Student: How does a small protein grip a surface that mixes greasy helical patches with exposed loop backbone and charges of both signs? That is the problem posed by this site on a DUF433 domain-containing protein from Cyanophyceae.

The target sequence is: MTLKELEPQLLALSPTEKSQAIQLILNSLLNSWHGIEKTLNVCGGDACIRNTRIPVWLLVSYQKQGLSDAKILEAYPTLNAVDLANAWIYAESHPQEIANAILENEAD

The starting minibinder, 93 residues long, is: SLKEMLEKTAEAAEKYIEKQSPFIKRLLKPFLKEFVKKAGKAKTLAEMNKAALKEFGKFLEENKDKDDYNLSRAFNRVEVAYDQKFVAYRQSN

Here is the predicted structure of the unmutated complex.
């Protein structure tokens, strides 16, 4: 089923129903780890960019140090802007997981 | 300097490896020694990064059949130790 096939039904929704649909879609996106995987034999089970060994928590740590997205992409040529966006969405959805991982790495 | 970066990488990795089980130490200590030897020959950052990625890949291939959470996590922390120093070096240069 395509968005074009759904369009007439979406446009026919009441203002209240449209607001509920937006919230549902947004919640689905926020709960999605699209492009992010947890695999036992990759990154020790930490959330990583799909098809890489780059943990989300590591990318967040660079961002907290003040590195721009452009600087991060320069350091990781195999990543693109969509990969970073997926990482940021994941981190916003899992703030405690990411904070804990960063703290574990900083623990001596 | 590149030599100093590599020394700091090795220091961080060794601290972490020493906390691990005998099984993990038996695999990662020889790896780290060879990694430092190979990467230490590089004269440019690009050469060092190429050598580092090659050694990481070699370890992954040699141990691909091991399905061990603690080994996977420990090895990833060694990779991260390098990545953090690599990124810090680029920021300074």
């Amino acid at each position: 089923m395509t968005l074009k096939e759904l369009e007439p039904q979406l446009l026919a929704l009441s203002p209240t129903e449209k607001s509920q649909a937006i919230q549902l879609i947004l919640n689905s996106l926020l709960n999605s780890w699209h492009g992010i995987e947890k695999t036992l034999n990759v990154c020790g089970g930490d959330a990583c960019i799909r098809n890489t060994r780059i943990p989300v928590w590591l990318l967040v740590s660079y961002q907290k140090q003040g590195l721009s997205d452009a600087k991060i992409l320069e350091a990781y040529p195999t990543l693109n802007a969509v990969d970073l966006a997926n990482a940021w969405i994941y981190a916003e959805s899992h703030p405690q997981e990411i904070a804990n991982a960063i703290l574990e790495n900083e623990a001596d | 300097s590149l030599k100093e970066m590599l020394e700091k990488t090795a220091e961080a990795a060794e601290k972490y490896i020493e906390k691990q089980s005998p099984f993990i130490k038996r695999l990662l200590k020889p790896f780290l020694k060879e990694f430092v030897k190979k990467a230490g020959k590089a004269k440019t950052l690009a050469e060092m990064n190429k050598a580092a990625l090659k050694e990481f890949g070699k370890f992954l291939e040699e141990n691909k059949d091991k399905d061990d959470y603690n080994l996977s996590r420990a090895f990833n922390r060694v990779e991260v130790a390098y990545d953090q120093k690599f990124v810090a070096y680029r920021q300074s240069n």

Tutor: It meets that surface mainly with its fourth helix. Every structure and outcome here is a prediction, and none rests on measurement. Mutations are always in the binder, and each design is made from, and compared with, the best design so far.

Student: Gln84, on helix 4, rests against target Leu58. Does Q84S reduce the binder's hold?

Tutor: Yes, the predicted hold is reduced, and no reliable bound arrangement emerges. Serine may be too short to cover the leucine. Gln84 stays.

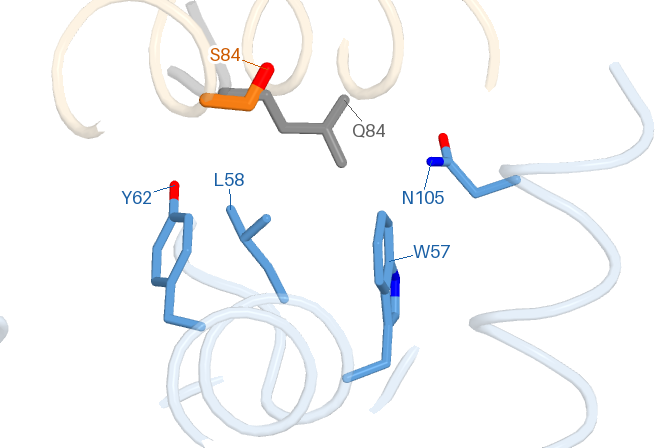
Q84S near target Trp57, Leu58 and Tyr62, with the old side chain gray, the new one orange and target residues blue. In every panel, a dashed line is a polar contact in that particular model; the text follows the consensus of the predictions, so the two can differ.

Student: Its neighbour Asp83 only grazes target Leu58, Tyr62 and Tyr76. Does D83S leave binding intact?

Tutor: No, it impairs predicted binding and leaves the placement uncertain. Such light contacts hardly explain that, though aspartate may reach the tyrosine hydroxyls better than serine can.

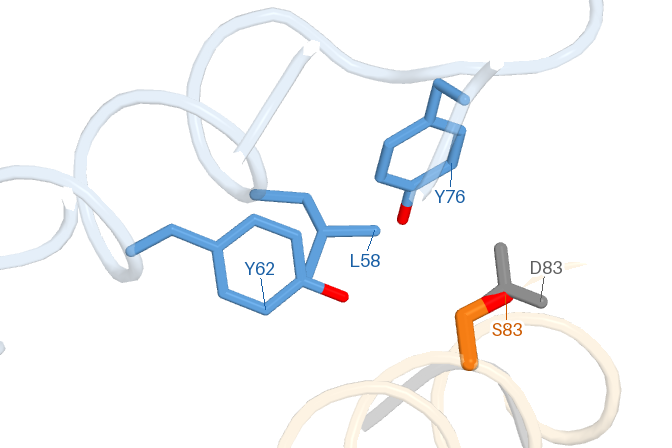
D83S beside target Leu58, Tyr62 and Tyr76.

Student: Lys15, on helix 1, has no lasting target contact. Ser72, on helix 4, hydrogen-bonds to the target backbone at Leu40 and Gly44 and touches target Asn41. How would you classify K15E with S72M?

Tutor: Predicted binding is greatly decreased, with no dependable pose. Methionine lacks the hydroxyl and probably crowds the loop, but the two effects cannot be separated.

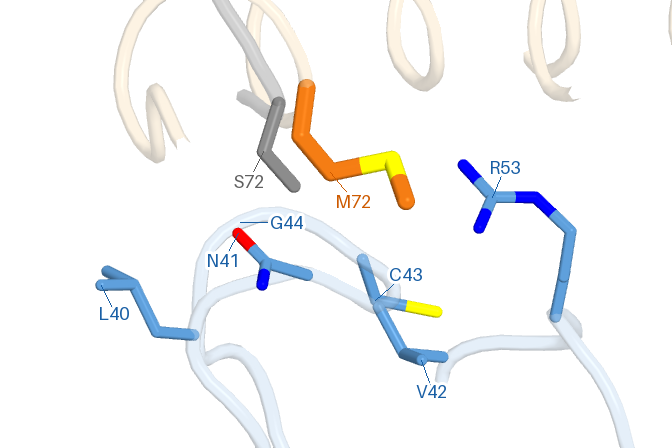
S72M laid onto the earlier design's pose, beside target Leu40 through Gly44.

Student: Glu79, on helix 4, lies against target Arg53 in a salt bridge. What is your verdict on E79Q?

Tutor: Very unfavourable; computed binding falls sharply, and the binder has no clear placement. Glutamine has nearly the same shape, so the negative charge is probably what matters.

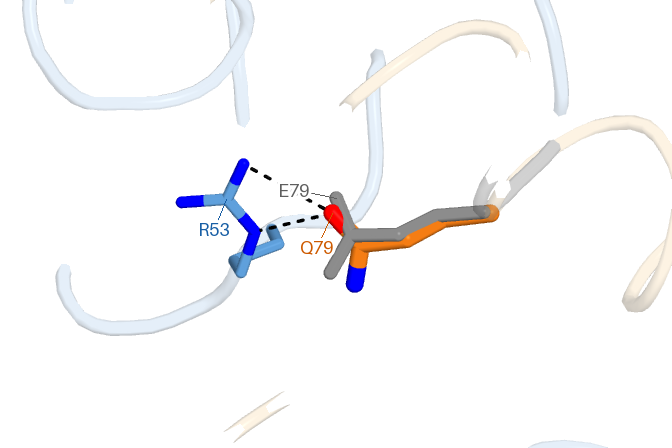
E79Q next to target Arg53.

Student: Asn76, a turn earlier, touches target Cys43. Does N76S loosen the hold?

Tutor: No, the predicted hold becomes firmer. Ser76 keeps that contact, while binder Ser72 gains a hydrogen bond to the cysteine's backbone and binder Arg90 a salt bridge with target Glu74. A smaller residue may let the helix settle against the loop. N76S is carried forward.

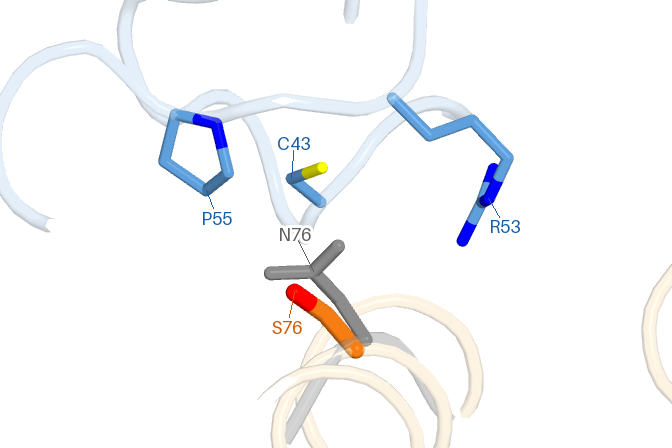
N76S near target Cys43, Arg53 and Pro55.

Student: With Ser76 on target Cys43 and Gln84 on target Leu58, do S76T and Q84I leave binding intact?

Tutor: No, they severely impair modelled binding, and no convincing complex forms. Both new side chains branch near the backbone, which could strain the helix or its fit. Either might be responsible.

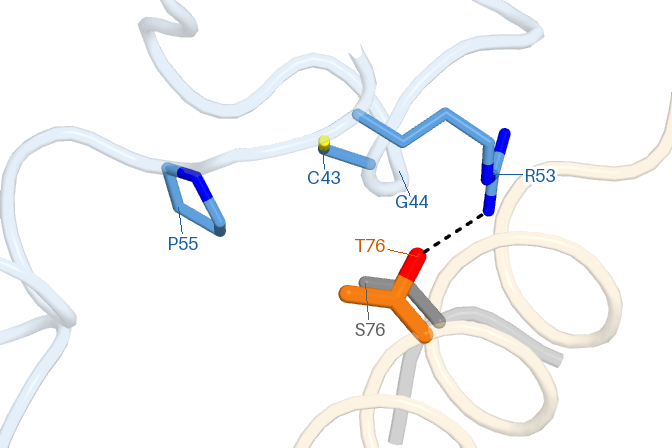
S76T near target Cys43, Gly44, Arg53 and Pro55.

Student: Tyr16, on helix 1, leans on target Asp108, and Phe86, on helix 4, on target Ala75. Classify Y16I with F86R.

Tutor: Predicted binding is increased. Ile16 only brushes the aspartate, while Arg86 hydrogen-bonds to the alanine's backbone. Binder Arg90 gains a bond to the backbone of target Glu74, although Ser72 loses its bond to target Cys43 and Arg77 its contact with target Asn105. Arginine plausibly suits exposed carbonyls at the end of a target helix, but neither mutation is tested alone. Both are kept.

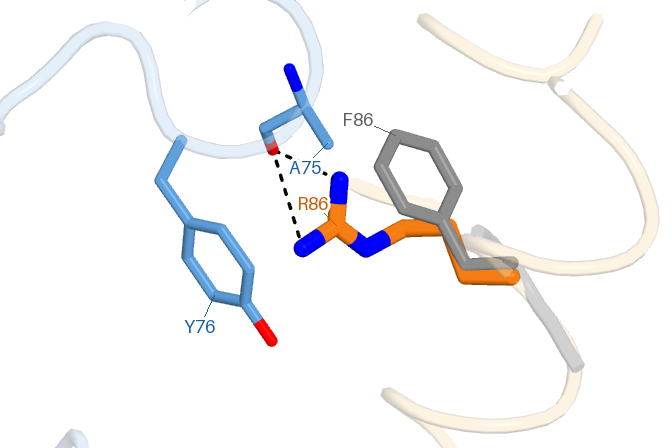
F86R beside target Ala75 and Tyr76.

Student: Lys19, on helix 1, skims target Ala107 and Asp108, and Arg86 has that backbone bond. Your verdict on K19A with R86W?

Tutor: Very unfavourable; expected binding drops steeply. Neither new residue holds a contact. Binder Arg77 also loses its salt bridge with target Glu104, and Arg90 its contact with target Ala75. Tryptophan probably cannot imitate arginine's bonding, though losing the lysine may contribute.

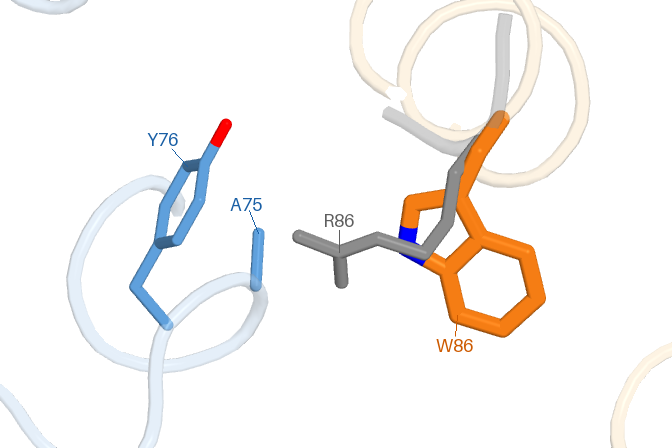
R86W beside target Ala75 and Tyr76.

Student: Lys8, on helix 1, makes no regular contact, while Arg73, on helix 4, forms salt bridges with target Asp46 and Glu104. Do K8Q and R73K reduce the hold?

Tutor: No, the predicted hold is about the same. Lys73 keeps both bridges and touches target Gly44, suggesting that either positive residue serves. The pair is not adopted.

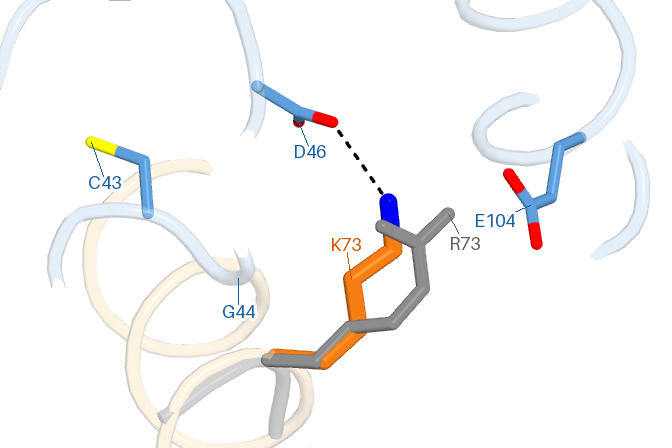
R73K among target Gly44, Asp46 and Glu104.

Student: Further along helix 4, Val80 sits on target Trp57 and Leu58. Arg90 lies against target Glu74 and Ala75, with a salt bridge and a hydrogen bond to the former. Do V80T and R90K leave binding intact?

Tutor: Yes, essentially untouched in the prediction. Thr80 keeps valine's contacts and adds target Pro55, while Lys90 retains only the packing. Shape may matter most at both positions. Neither mutation is kept.

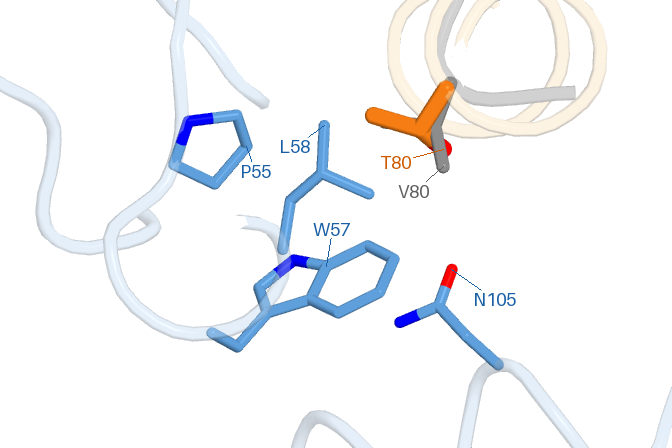
V80T against target Pro55, Trp57 and Leu58.

Student: Classify R73Y, which replaces the arginine paired with target Asp46 and Glu104.

Tutor: Computed binding is greatly decreased, and the pose is unresolved. A bulky, neutral ring cannot form salt bridges, which probably explains why it fares so differently from lysine.

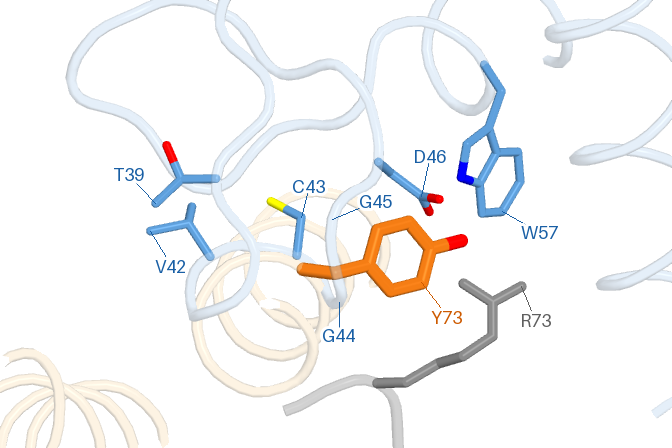
R73Y laid onto the earlier design's pose, near target Cys43, Gly44 and Asp46.

Student: One turn from Arg73 and its acidic partners, Arg77 now forms salt bridges with target Glu104 and Asp108. What verdict would you give R73H with R77H?

Tutor: Unfavourable; predicted binding goes down. His73 touches target Gly44 and hydrogen-bonds to target Glu104, and His77 meets target Asn105. The salt bridges vanish, presumably because histidine is shorter and mostly uncharged.

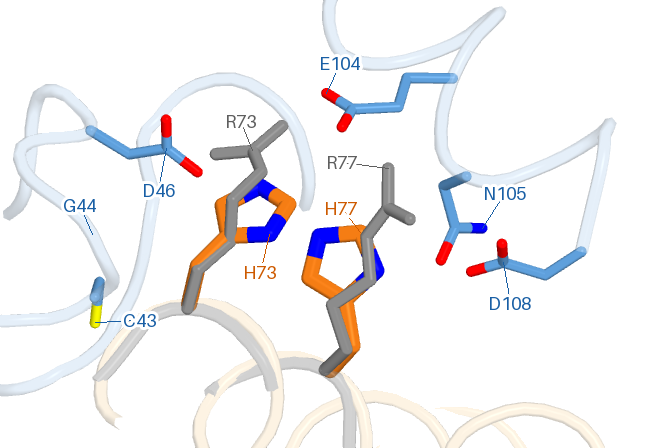
R73H and R77H near target Gly44, Asp46, Glu104, Asn105 and Asp108.

Student: Gln91, at the end of helix 4, rests on target Leu67. Does Q91E weaken the hold?

Tutor: No, the modelled hold is essentially unaffected. Glu91 keeps that contact, binder Arg73 gains a bond to the backbone of target Gly44, and Val80 reaches target Pro55. The charge seems to matter little here. Gln91 remains.

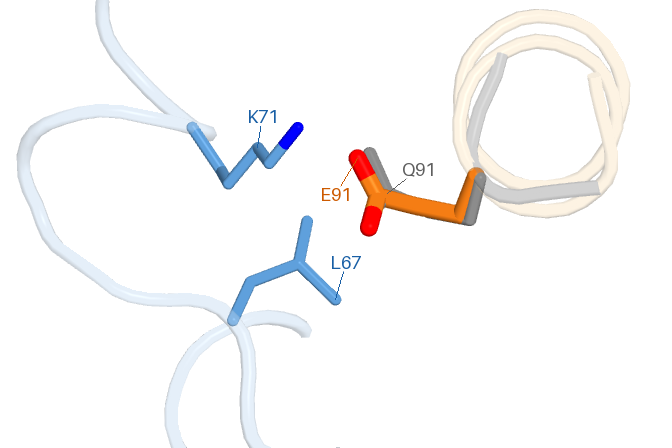
Q91E beside target Leu67 and Lys71.

Student: Lys19 lightly touches target Ala107 and Asp108, and Arg77 bridges to target Glu104 and Asp108. Do K19G and R77K leave binding intact?

Tutor: No, they impair predicted binding. Gly19 has no persistent contact, and Lys77 only grazes target Glu104, Asn105 and Asp108. Arginine's reach and broad charged tip may be needed here, though glycine could also destabilise helix 1.

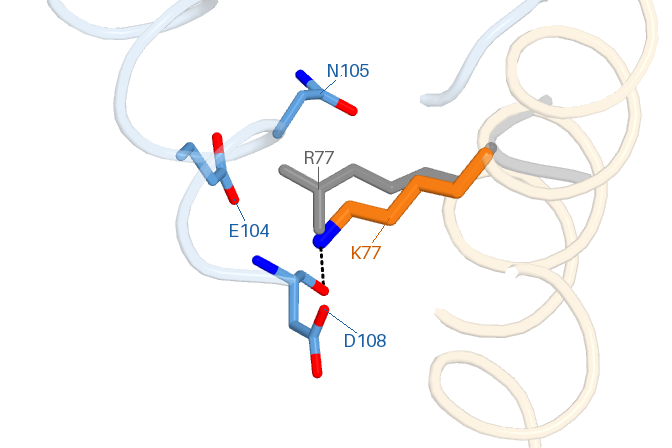
R77K near target Glu104, Asn105 and Asp108.

Student: Lys15 has no steady partner, and Gln84 lies on target Leu58. Classify K15Y with Q84F.

Tutor: Expected binding is greatly decreased. Tyr15 brushes target Asp108. Phe84 meets target Leu58 and Tyr62, with its backbone hydrogen-bonded to the tyrosine. Elsewhere, binder Asp67 and Ser72 lose contacts with target Asn41, and Arg77 its bridge to target Glu104. The ring may lever the helix out of position, although K15Y could share the blame.

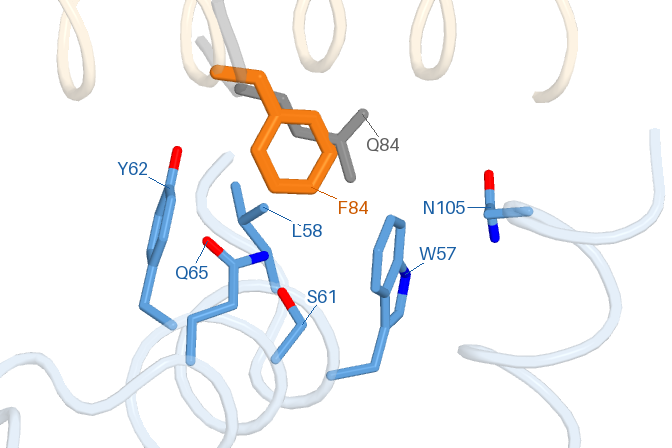
Q84F among target Trp57, Leu58, Ser61 and Tyr62.

Student: Glu79 pairs with target Arg53. Asp83 now touches and hydrogen-bonds to target Tyr76, and its backbone bonds to target Tyr62. Your verdict on E79Y with D83L?

Tutor: Very unfavourable; predicted binding falls a long way, with no trustworthy pose. Both carboxylates are gone, and the result for E79Q suggests that losing the first could be enough.

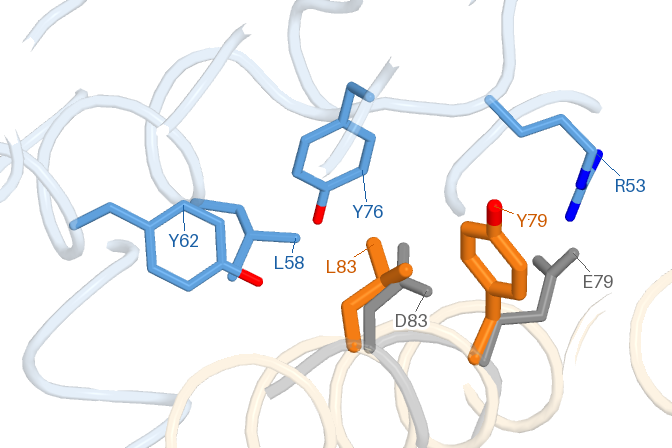
E79Y and D83L laid onto the earlier design's pose, near target Arg53, Tyr62 and Tyr76.

Student: Phe75, on helix 4, just reaches target Arg53, and Arg86 bonds to the backbone of target Ala75. Do F75D and R86V reduce the hold?

Tutor: Yes, the computed hold is much reduced, and the placement is uncertain. Valine's side chain cannot make that bond, and aspartate may disturb the binder's own helix. Their shares are unknown.

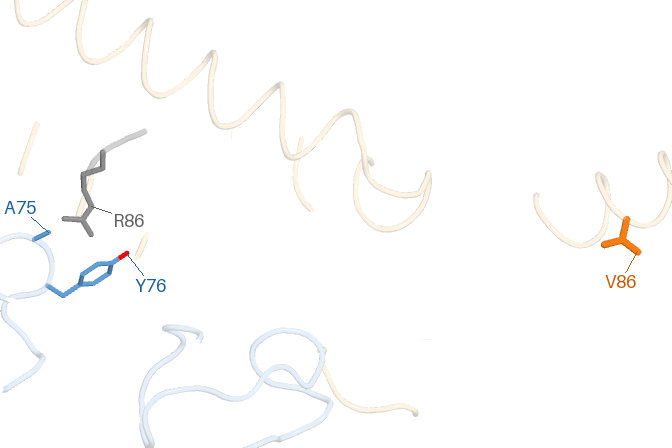
R86V laid onto the earlier design's pose, beside target Ala75 and Tyr76.

Student: Asp67, in the loop before helix 4, hydrogen-bonds to target Asn41. Arg90 has its polar links to target Glu74 and touches target Ala75. Do D67M and R90M leave binding intact?

Tutor: Yes, and they improve it in the prediction. Met67 and binder Tyr69 both bond to target Asn41 through their backbones. Met90 lies against target Glu74 and Ala75 without the polar links, and Asp83 loses its backbone bond to target Tyr62. Better loop seating or methionine's nonpolar packing could explain the gain. Both mutations are carried forward.

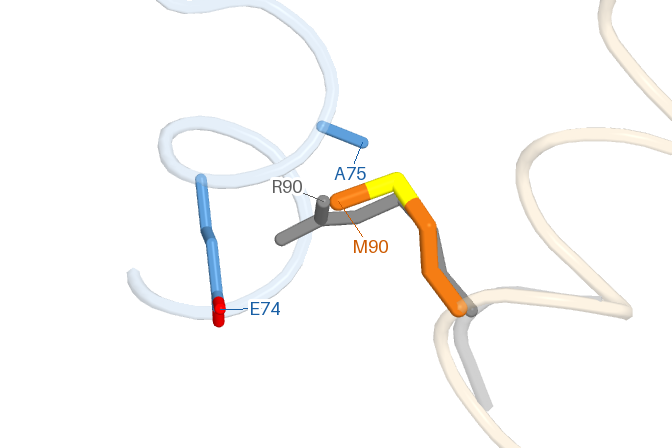
R90M against target Glu74 and Ala75.

Student: Pro22, on helix 2, has no lasting target contact. Arg73 now touches target Gly44 and bridges to target Glu104. Classify P22K with R73K.

Tutor: Predicted binding is about unchanged. Lys22 finds no partner, while Lys73 keeps arginine's contacts and adds a bridge to target Asp46. Met67 loses its bond to target Asn41. Positive charge again seems sufficient at position 73, and the pair is not adopted.

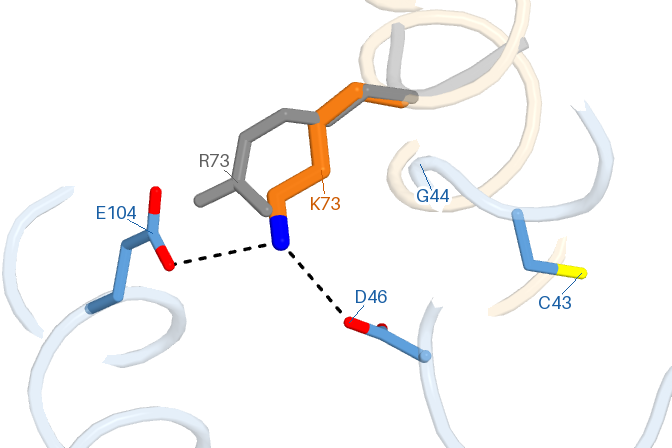
R73K near target Cys43, Gly44, Asp46 and Glu104.

Student: Which design comes out best overall?

Tutor: The one carrying Y16I, D67M, N76S, F86R and R90M. It is predicted to bind far better than the start, with a confidently modelled interface.

Its sequence is: SLKEMLEKTAEAAEKIIEKQSPFIKRLLKPFLKEFVKKAGKAKTLAEMNKAALKEFGKFLEENKDKMDYNLSRAFSRVEVAYDQKRVAYMQSN

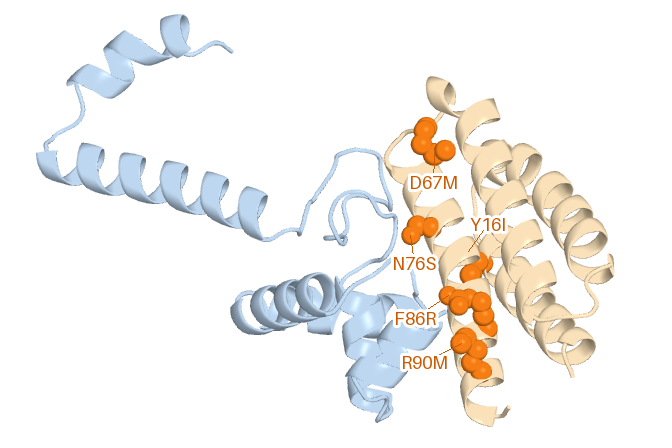
The whole final complex, with the target pale blue, the binder pale orange and side chains that differ from the start as orange spheres.

Student: What does this target want from a binder?

Tutor: The predictions favour matched charges along helix 4: Glu79 for target Arg53, arginine or lysine at 73 for target Glu104 and Asp46, and probably arginine at 77 for the target's acidic end. Against the target loop from Asn41 to Gly44, they favour small serines at 72 and 76, with backbone hydrogen bonds from binder positions 67 and 69.

Over target Trp57 and Leu58, they favour moderate size: valine or threonine at 80 and glutamine at 84. Further along, Asp83 bonds to target Tyr76 and Val87 covers target Tyr62. Arg86 and Met90 appear to suit target Glu74 and Ala75, though each arrives with a second mutation. Position 91 accepts glutamine or glutamate.

The predictions argue against neutralising 73 or 79 and against shrinking 83 or 84 to serine. Less certainly, since those mutations come in pairs, they also disfavour bulk at 72, branching at 76, and hydrophobic replacements at 83, 84 or 86.